The binder, a 73-residue miniprotein, covered an exposed β-strand edge of the tRNA threonylcarbamoyladenosine biosynthesis protein TsaE from the Cyanobacteriota/Melainabacteria group, together with the loop leading into that strand and a nearby arginine. All structures and binding effects described here were predicted by computation, and none was measured in a laboratory.

Target sequence: MKKFLTKSAEETVALGEKIGAFLVPNDVVGLFGPLGAGKTTLIQGIAKGLAVRDYVTSPTFIIINEYQGRFPLYHIDLYRLEETKEVEELGIEEYFYKGGICVIEWAEKLEKLLPKQMEAIKLKVISEKEREICLSSGLAQRLK

Starting binder sequence: SRRELIRKLRELMEKIVEEVERNSSGGSQRVKFPLNPEDDDDDRFSDEEIEELYREAEEYFRRIREWYRRRRR

Co-folded model of the target and the binder:
Amino acid sequence: MKKFLTKSAEETVALGEKIGAFLVPNDVVGLFGPLGAGKTTLIQGIAKGLAVRDYVTSPTFIIINEYQGRFPLYHIDLYRLEETKEVEELGIEEYFYKGGICVIEWAEKLEKLLPKQMEAIKLKVISEKEREICLSSGLAQRLK
Amino acid sequence: SRRELIRKLRELMEKIVEEVERNSSGGSQRVKFPLNPEDDDDDRFSDEEIEELYREAEEYFRRIREWYRRRRR
């Protein structure tokens, strides 16, 4: 497990870019943290590291946004889902095994549906511009 | 009314799908929405949540069009 302190949105994007550069098909990354912790900014970086050229954002009215970079990128935002039954009904679990890369906001809503291979990134607000971004061991080992 | 707002939201969602496909690299971007496409009432969401979804969809539609417009210059 490894922690990073970012002092601006640009630093958070840069960290995301480094992460995206090593992600491979069937990687599943869960993002945890409160609103405003920088999850979407980090995802924009990850998408950049995967060479995604499309408009990357995270409006809560979109549950799944599928992009194409070096590999398919499946951006999943569970903010508006209230029950695990909705996860199953919408077929979200299928994305974990479709041969692309999943990045999941509000992944705690998966509960017992969490895929075994999921790595975690936890974000905390430290100050107005500072964020603490903690990578799980599997991600941290790959970053270098 | 709630039904009319849901109808307007679905129309806007269709416009968003078209915009995403027209502008994405090779037409490869896809989006999925929380609303059930076959449920006119969609009781999973309150009236207030439907209004919020509509506002978010309007803002997204405006931003994605502006973003791609700037790239064409």
């Amino acid at each position: 497990m490894k922690k990073f302190l970012t002092k601006s949105a640009e630093e958070t994007v840069a960290l995301g870019e480094k992460i995206g550069a090593f992600l491979v098909p069937n990687d599943v990354v869960g993002l945890f943290g409160p609103l405003g912790a920088g999850k979407t900014t980090l995802i924009q970086g990850i998408a950049k590291g995967l060479a995604v050229r499309d408009y990357v954002t995270s409006p809560t009215f979109i549950i799944i946004n599928e992009y194409q970079g070096r590999f398919p990128l499946y951006h999943i935002d569970l903010y508006r889902l209230e029950e695990t039954k909705e996860v199953e009904e919408l077929g979200i679990e299928e994305y974990f095994y479709k041969g692309g890369i999943c990045v999941i906001e509000w992944a705690e809503k998966l509960e017992k549906l969490l895929p075994k291979q999921m790595e975690a990134i936890k974000l905390k607000v430290i100050s107005e511009k500072e964020r603490e971004i903690c990578l799980s061991s599997g991600l941290a080992q790959r970053l270098k | 009314s709630r039904r009319e707002l849901i109808r307007k939201l679905r129309e806007l969602m269709e416009k968003i799908v078209e915009e995403v496909e027209r502008n994405s690299s090779g037409g490869s971007q896809r989006v999925k929405f929380p609303l059930n496409p076959e449920d006119d009432d969609d009781d999973r969401f309150s009236d207030e949540e439907i209004e919020e979804l509509y506002r978010e969809a309007e803002e997204y539609f405006r931003r994605i069009r502006e973003w791609y417009r700037r790239r064409r210059r």

In the starting model, binder residues Arg30 and Lys32 paired through their backbones with the target strand at Ile63, Ile64 and Glu66. The binder's second helix lay along the target loop from Arg53 to Ile62, covering its two aromatic residues, Tyr55 and Phe61, while binder Glu52 and Glu56 formed salt bridges with target Arg80. Each design was made from, and compared with, the best sequence up to that point, termed the parent sequence.

When Q29H was applied to the binder, predicted binding stayed about flat. Binder Gln29, in the loop before the strand, hydrogen-bonded to target Asn65 and lay against target Tyr67. Histidine, also able to hydrogen-bond, kept both interactions and reached target Asp54. Elsewhere, binder Arg71 lost its bond to the backbone of target Arg53. The substitution was not retained.

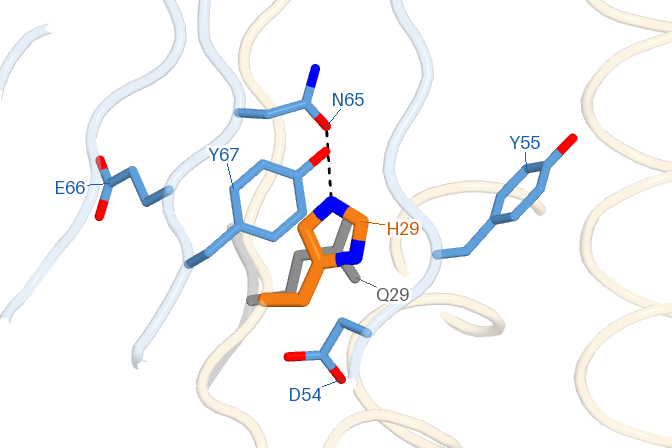
Q29H, with the old side chain in gray, the new one in orange and target residues, including Asp54, Asn65 and Tyr67, in blue. Each close-up shows one of several predicted models, with close polar atoms joined by dashes; the discussion ignores those that don't recur across predictions.

R63M+Y68R was strongly unfavorable for predicted binding and was discarded. In the parent's second helix, Arg63 rested on target Tyr55, and Tyr68 hydrogen-bonded to target Asp54 and the Tyr55 backbone. The variant could not be placed reliably on the target, so its contacts were unknown and neither substitution could be singled out.

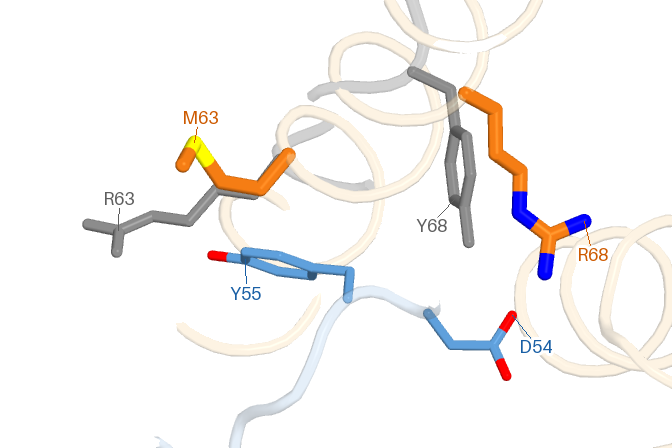
The R63M and Y68R positions beside target Asp54 and Tyr55.

K32Q+F45T was flagged for a possible loss of predicted affinity and was not kept. Binder Gln32 reproduced the lysine's strand pairing, its packing against target Ile64 and its hydrogen bond to target Tyr95. Binder Phe45, in a loop, had only grazed target Arg80, and threonine made no lasting contact. These modest local differences did not clearly explain the decline.

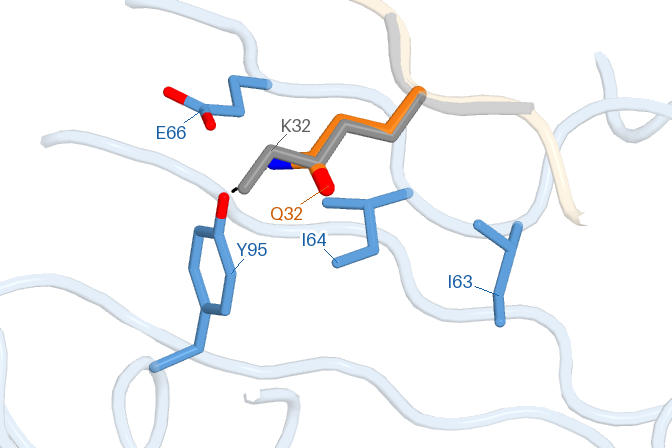
K32Q with target Ile63, Ile64, Glu66 and Tyr95.

With L53E in the second helix, modelled binding went down, and the parent sequence was retained. Binder Leu53 had packed against target Phe61 and Arg80. Glutamate still touched the ring and formed a salt bridge with the arginine, but binder Glu52 lost its own bridge to that residue. The substitution thus appeared to trade one ion pair for another while placing a charge beside a hydrophobic surface.

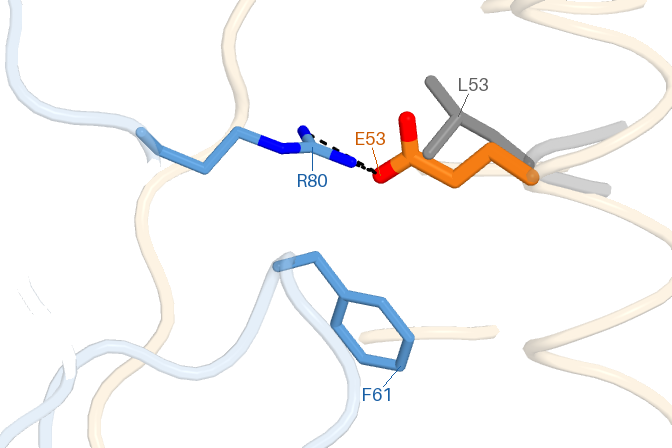
L53E near target Phe61 and Arg80, with the old binder superimposed on the new pose.

W67R was unfavorable for computed binding and was dropped. Binder Trp67, late in the second helix, covered target Asp54 and Tyr55, whereas arginine reached only Tyr55. Binder Tyr60 and Arg63 also lost their packing on that tyrosine, although Tyr60 gained a hydrogen bond to target Thr57. The broad indole ring probably helped seat this end of the helix in a way that a flexible, charged chain could not.

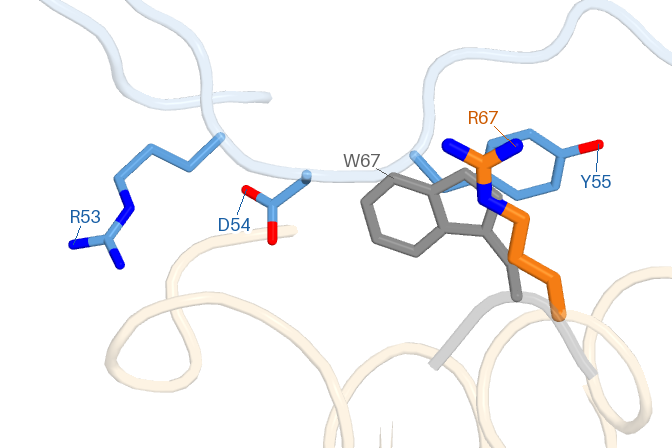
W67R beside target Arg53, Asp54 and Tyr55.

F33P+W67F registered as a possible loss of modelled affinity and was not carried forward. Binder Phe33 had packed against target Phe61 and Ile62, but proline only brushed target Phe61 and Ile63. Binder Phe67 preserved the tryptophan's contacts with target Asp54 and Tyr55. Proline is small and fits poorly in strands, making position 33 the likelier cause, though the paired substitutions left this unproven.

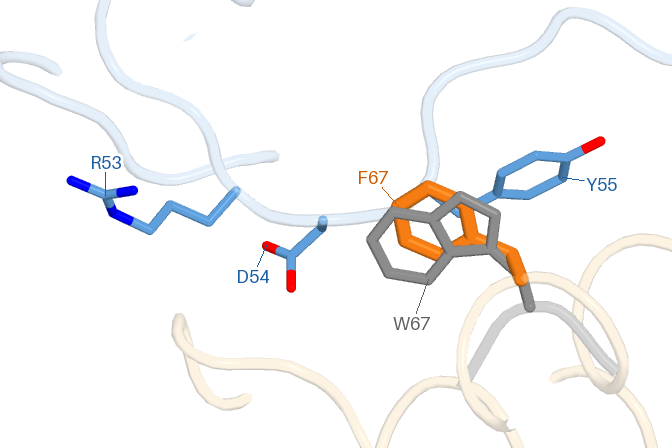
W67F beside target Arg53, Asp54 and Tyr55.

When L53I was applied, predicted binding went up, and this design became the parent sequence. Binder Ile53 contacted target Phe61 and Arg80, as leucine had, so the contacts alone did not explain the gain; the β-branched shape may have fitted the space better. Binder Glu56 lost its hydrogen bond to the target Phe61 backbone, which suggested that this bond was dispensable.

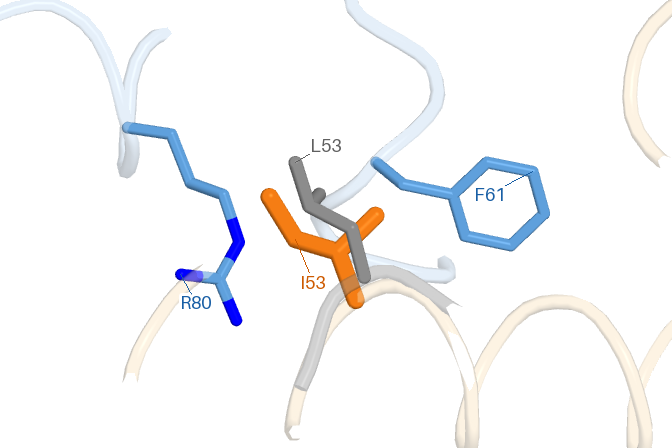
L53I with target Phe61 and Arg80.

F45I+E49Q was predicted to be unfavorable for binding relative to the new parent and was set aside. Binder Ile45 lost the phenylalanine's glancing contact with target Arg80. In the second helix, Gln49 removed a negative charge near target Glu82 but made no stable contact itself. The binder also shifted, its Arg30 backbone pairing with target Ile63 instead of Glu66. Any relief of charge repulsion was apparently outweighed.

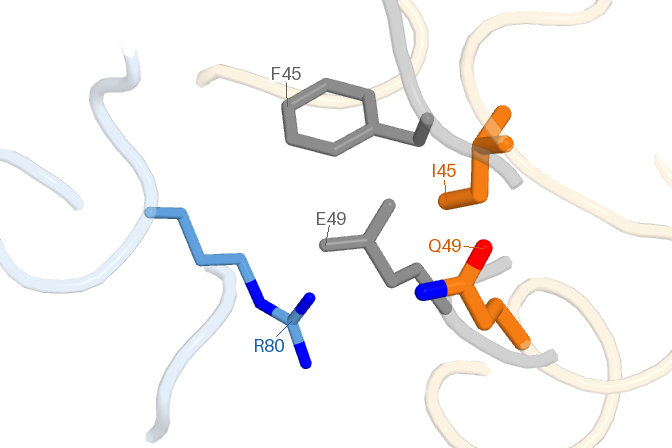
F45I and E49Q shown with target Arg80.

E56Y+W67H was flagged for a possible large loss of predicted affinity and was rejected. Binder Glu56 had packed along target Pro59 to Phe61, hydrogen-bonded to the side chain and backbone of target Thr60, and paired with target Arg80. A bulky, neutral tyrosine would be unlikely to sustain that network, and histidine offered less surface than binder Trp67 for covering target Asp54 and Tyr55. No dependable binding geometry emerged to test either explanation.

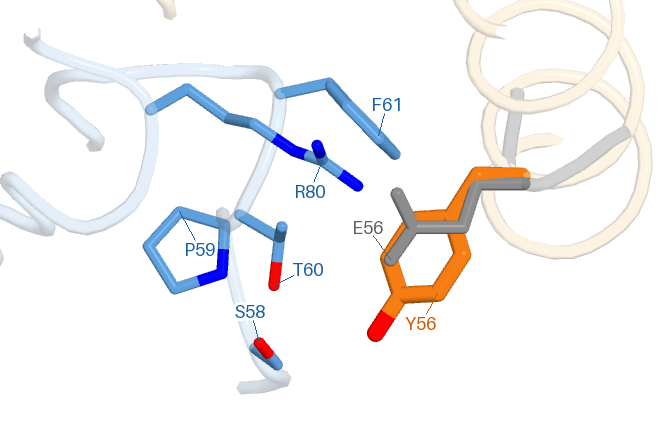
The E56Y position with target Ser58, Pro59, Thr60, Phe61 and Arg80.

Introducing Q29T+Y68I sent computed binding down sharply, and the parent sequence stood. Binder Gln29 had engaged target Asn65 and Tyr67, while binder Tyr68 had hydrogen-bonded to target Asp54 and rested on target Tyr55. Neither replacement held a persistent contact. Both shorter, branched side chains may have lacked the necessary reach, but their effects were not separated.

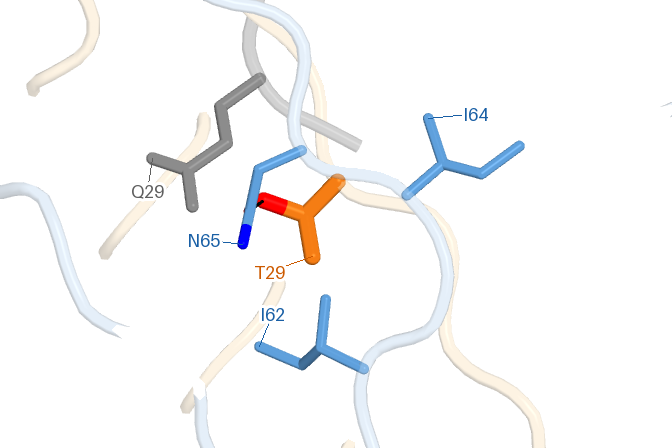
Q29T near target Ile62, Ile64 and Asn65, with the old binder superimposed on the new pose.

F33D+W67L was highly unfavorable for modelled binding and was discarded. Binder Asp33 gave up the phenylalanine's packing against target Phe61 and Ile62, a nonpolar patch ill suited to a carboxylate. Binder Leu67 kept contact with target Tyr55 but not Asp54, and binder Tyr60 and Ile64 both came away from that tyrosine. Packing was therefore eroded around both aromatic residues of the target loop, which may account for the size of the drop.

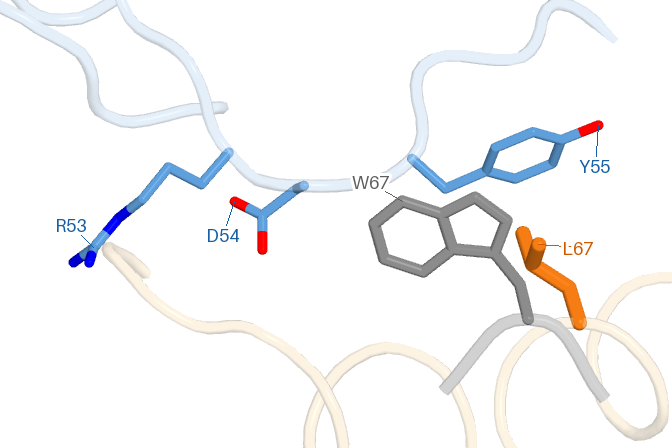
W67L beside target Arg53, Asp54 and Tyr55.

For S28K+Y60M, the prediction signalled a possible large affinity loss, and neither substitution was kept. Binder Tyr60 had spanned target Tyr55, Thr57, Pro59, Phe61 and Ile62; methionine retained all but Tyr55. In the binder loop, Lys28 paired with the backbone of target Glu66, a residue that serine had scarcely touched. Binder Arg30 meanwhile switched from target Glu66 to Ile64, and binder Lys32 lost its backbone bond to target Ile63. The missing ring, the altered strand pairing or both could have been responsible.

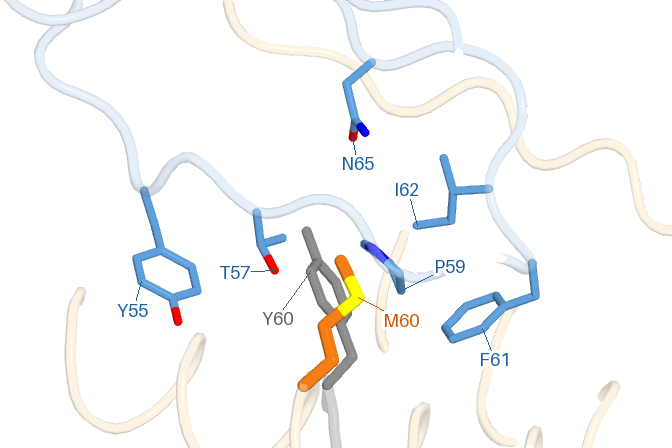
Y60M among target Tyr55, Thr57, Pro59, Phe61, Ile62 and Asn65.

When P34A+I64M was applied, predicted binding rose, and both substitutions joined L53I in the parent sequence. Binder Ala34, just beyond the strand, kept the proline's packing against target Phe61 and Ile63, reached target Arg80 and formed a new backbone hydrogen bond with target Phe61. Unlike proline, alanine has an amide hydrogen to donate, which plausibly extended the strand pairing. Binder Met64 rested on target Tyr55 as isoleucine had. The contacts pointed to position 34, but neither substitution was tested alone.

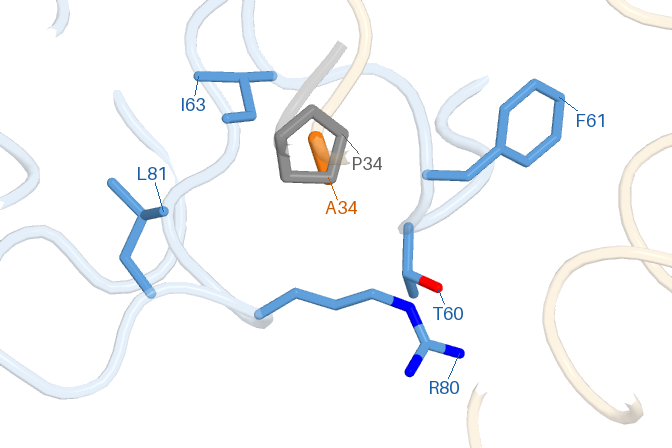
P34A with target Thr60, Phe61, Ile63, Arg80 and Leu81.

S25P was about neutral for predicted binding and was not adopted. Binder Ser25 had made a backbone hydrogen bond to target Asp54, whereas proline lay against target Arg53. Binder Ser24 and Gln29 picked up contacts with the aspartate, suggesting that neighbors in this loop could compensate.

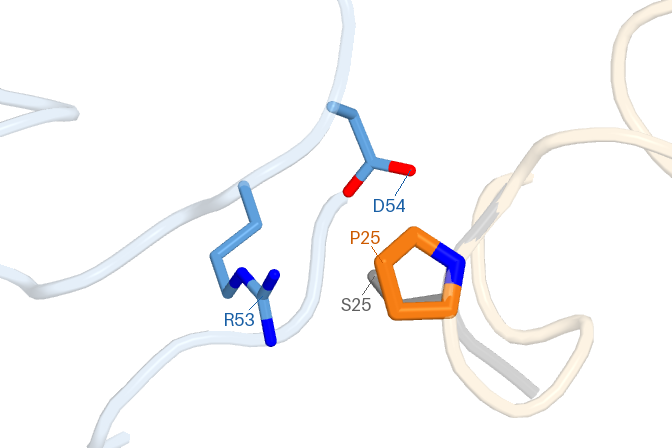
S25P beside target Arg53 and Asp54.

N23L+Q29H was flagged as possibly making no difference to computed affinity, leaving the parent sequence in place. Binder position 23, in the first helix, had no sustained target contact as either asparagine or leucine. Binder His29 again kept the glutamine's partners and added target Asp54. Binder Tyr68 gained a hydrogen bond to that aspartate, while binder Ala34 lost its packing against target Ile63 and Arg80, changes that may have offset one another.

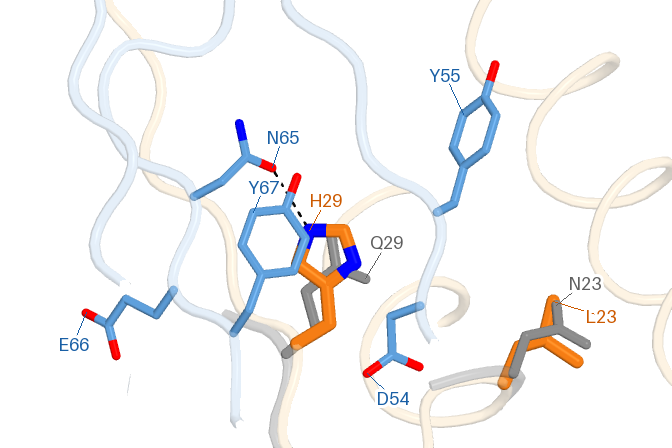
Q29H and N23L shown with target Asp54, Tyr55, Asn65, Glu66 and Tyr67.

When Q29H alone was applied to this parent, modelled binding stayed roughly level, and glutamine was retained. Histidine maintained the hydrogen bond to target Asn65 and packed against target Asp54 and Tyr67. As in the starting sequence, the added contact brought no evident benefit.

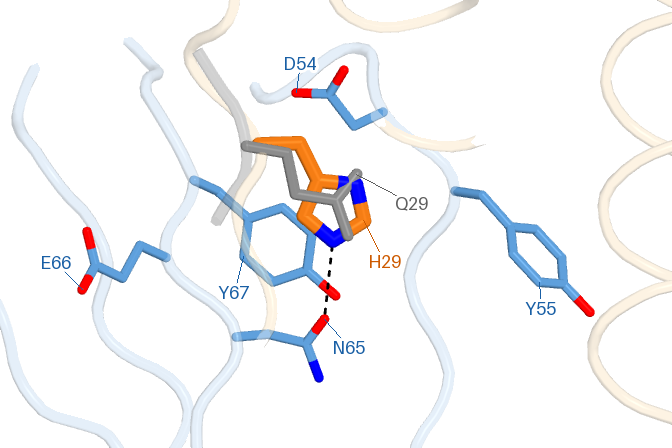
Q29H with target Asp54, Tyr55, Asn65, Glu66 and Tyr67.

S28G was essentially neutral for predicted binding and was not carried forward. Binder Ser28 only skimmed target Asp54, Glu66 and Gln68, and glycine made similarly faint contact with target Glu66, Tyr67 and Gln68. The serine side chain appeared to contribute little at this edge of the interface.

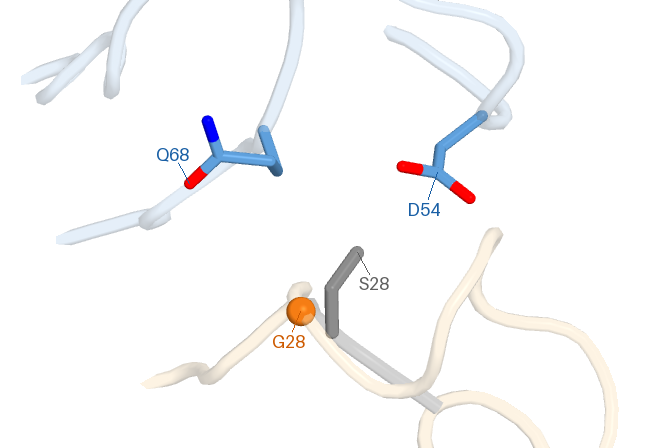
S28G near target Asp54 and Gln68.

The best design overall carried P34A+L53I+I64M. Its predicted binding was far better than that of the starting sequence, and its interface, which also included a salt bridge from binder Arg44 to target Glu86, was modelled with confidence.

Final binder sequence: SRRELIRKLRELMEKIVEEVERNSSGGSQRVKFALNPEDDDDDRFSDEEIEEIYREAEEYFRRMREWYRRRRR

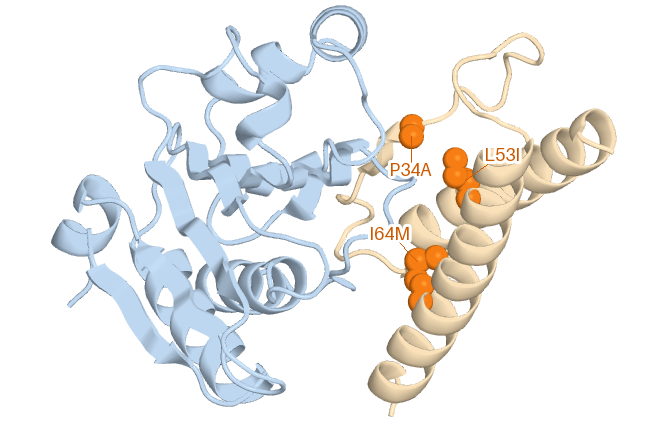
The final complex, with the target in pale blue, the binder in pale orange and side chains that differ from the start as orange spheres.

Taken together, the predictions favored a binder that paired with the target's strand edge and enclosed both aromatic residues of the adjoining loop. The pairing ran through the backbones of binder positions 30, 32 and 34, with a small residue bearing a free amide hydrogen at 34 in the best design. Target Phe61 was best served by nonpolar packing from binder Ile16, Phe33, Ile53, Ala57 and Tyr60, with isoleucine preferred over leucine at 53. Target Tyr55 was covered by large aromatic side chains at binder positions 60, 67 and 68 and a hydrophobic one at 64. Polar contacts came from binder glutamates at 52 and 56 facing target Arg80, the latter also holding target Thr60, and from glutamine or histidine at 29 facing target Asn65.

The peripheral binder substitutions N23L, S25P and S28G were tolerated. The predictions disfavored glutamate at binder position 53, arginine at 67, and designs in which the strand pairing slipped. They also disfavored every design that replaced binder Phe33, Phe45, Glu56, Tyr60 or Tyr68, although each of these was changed only alongside a second substitution.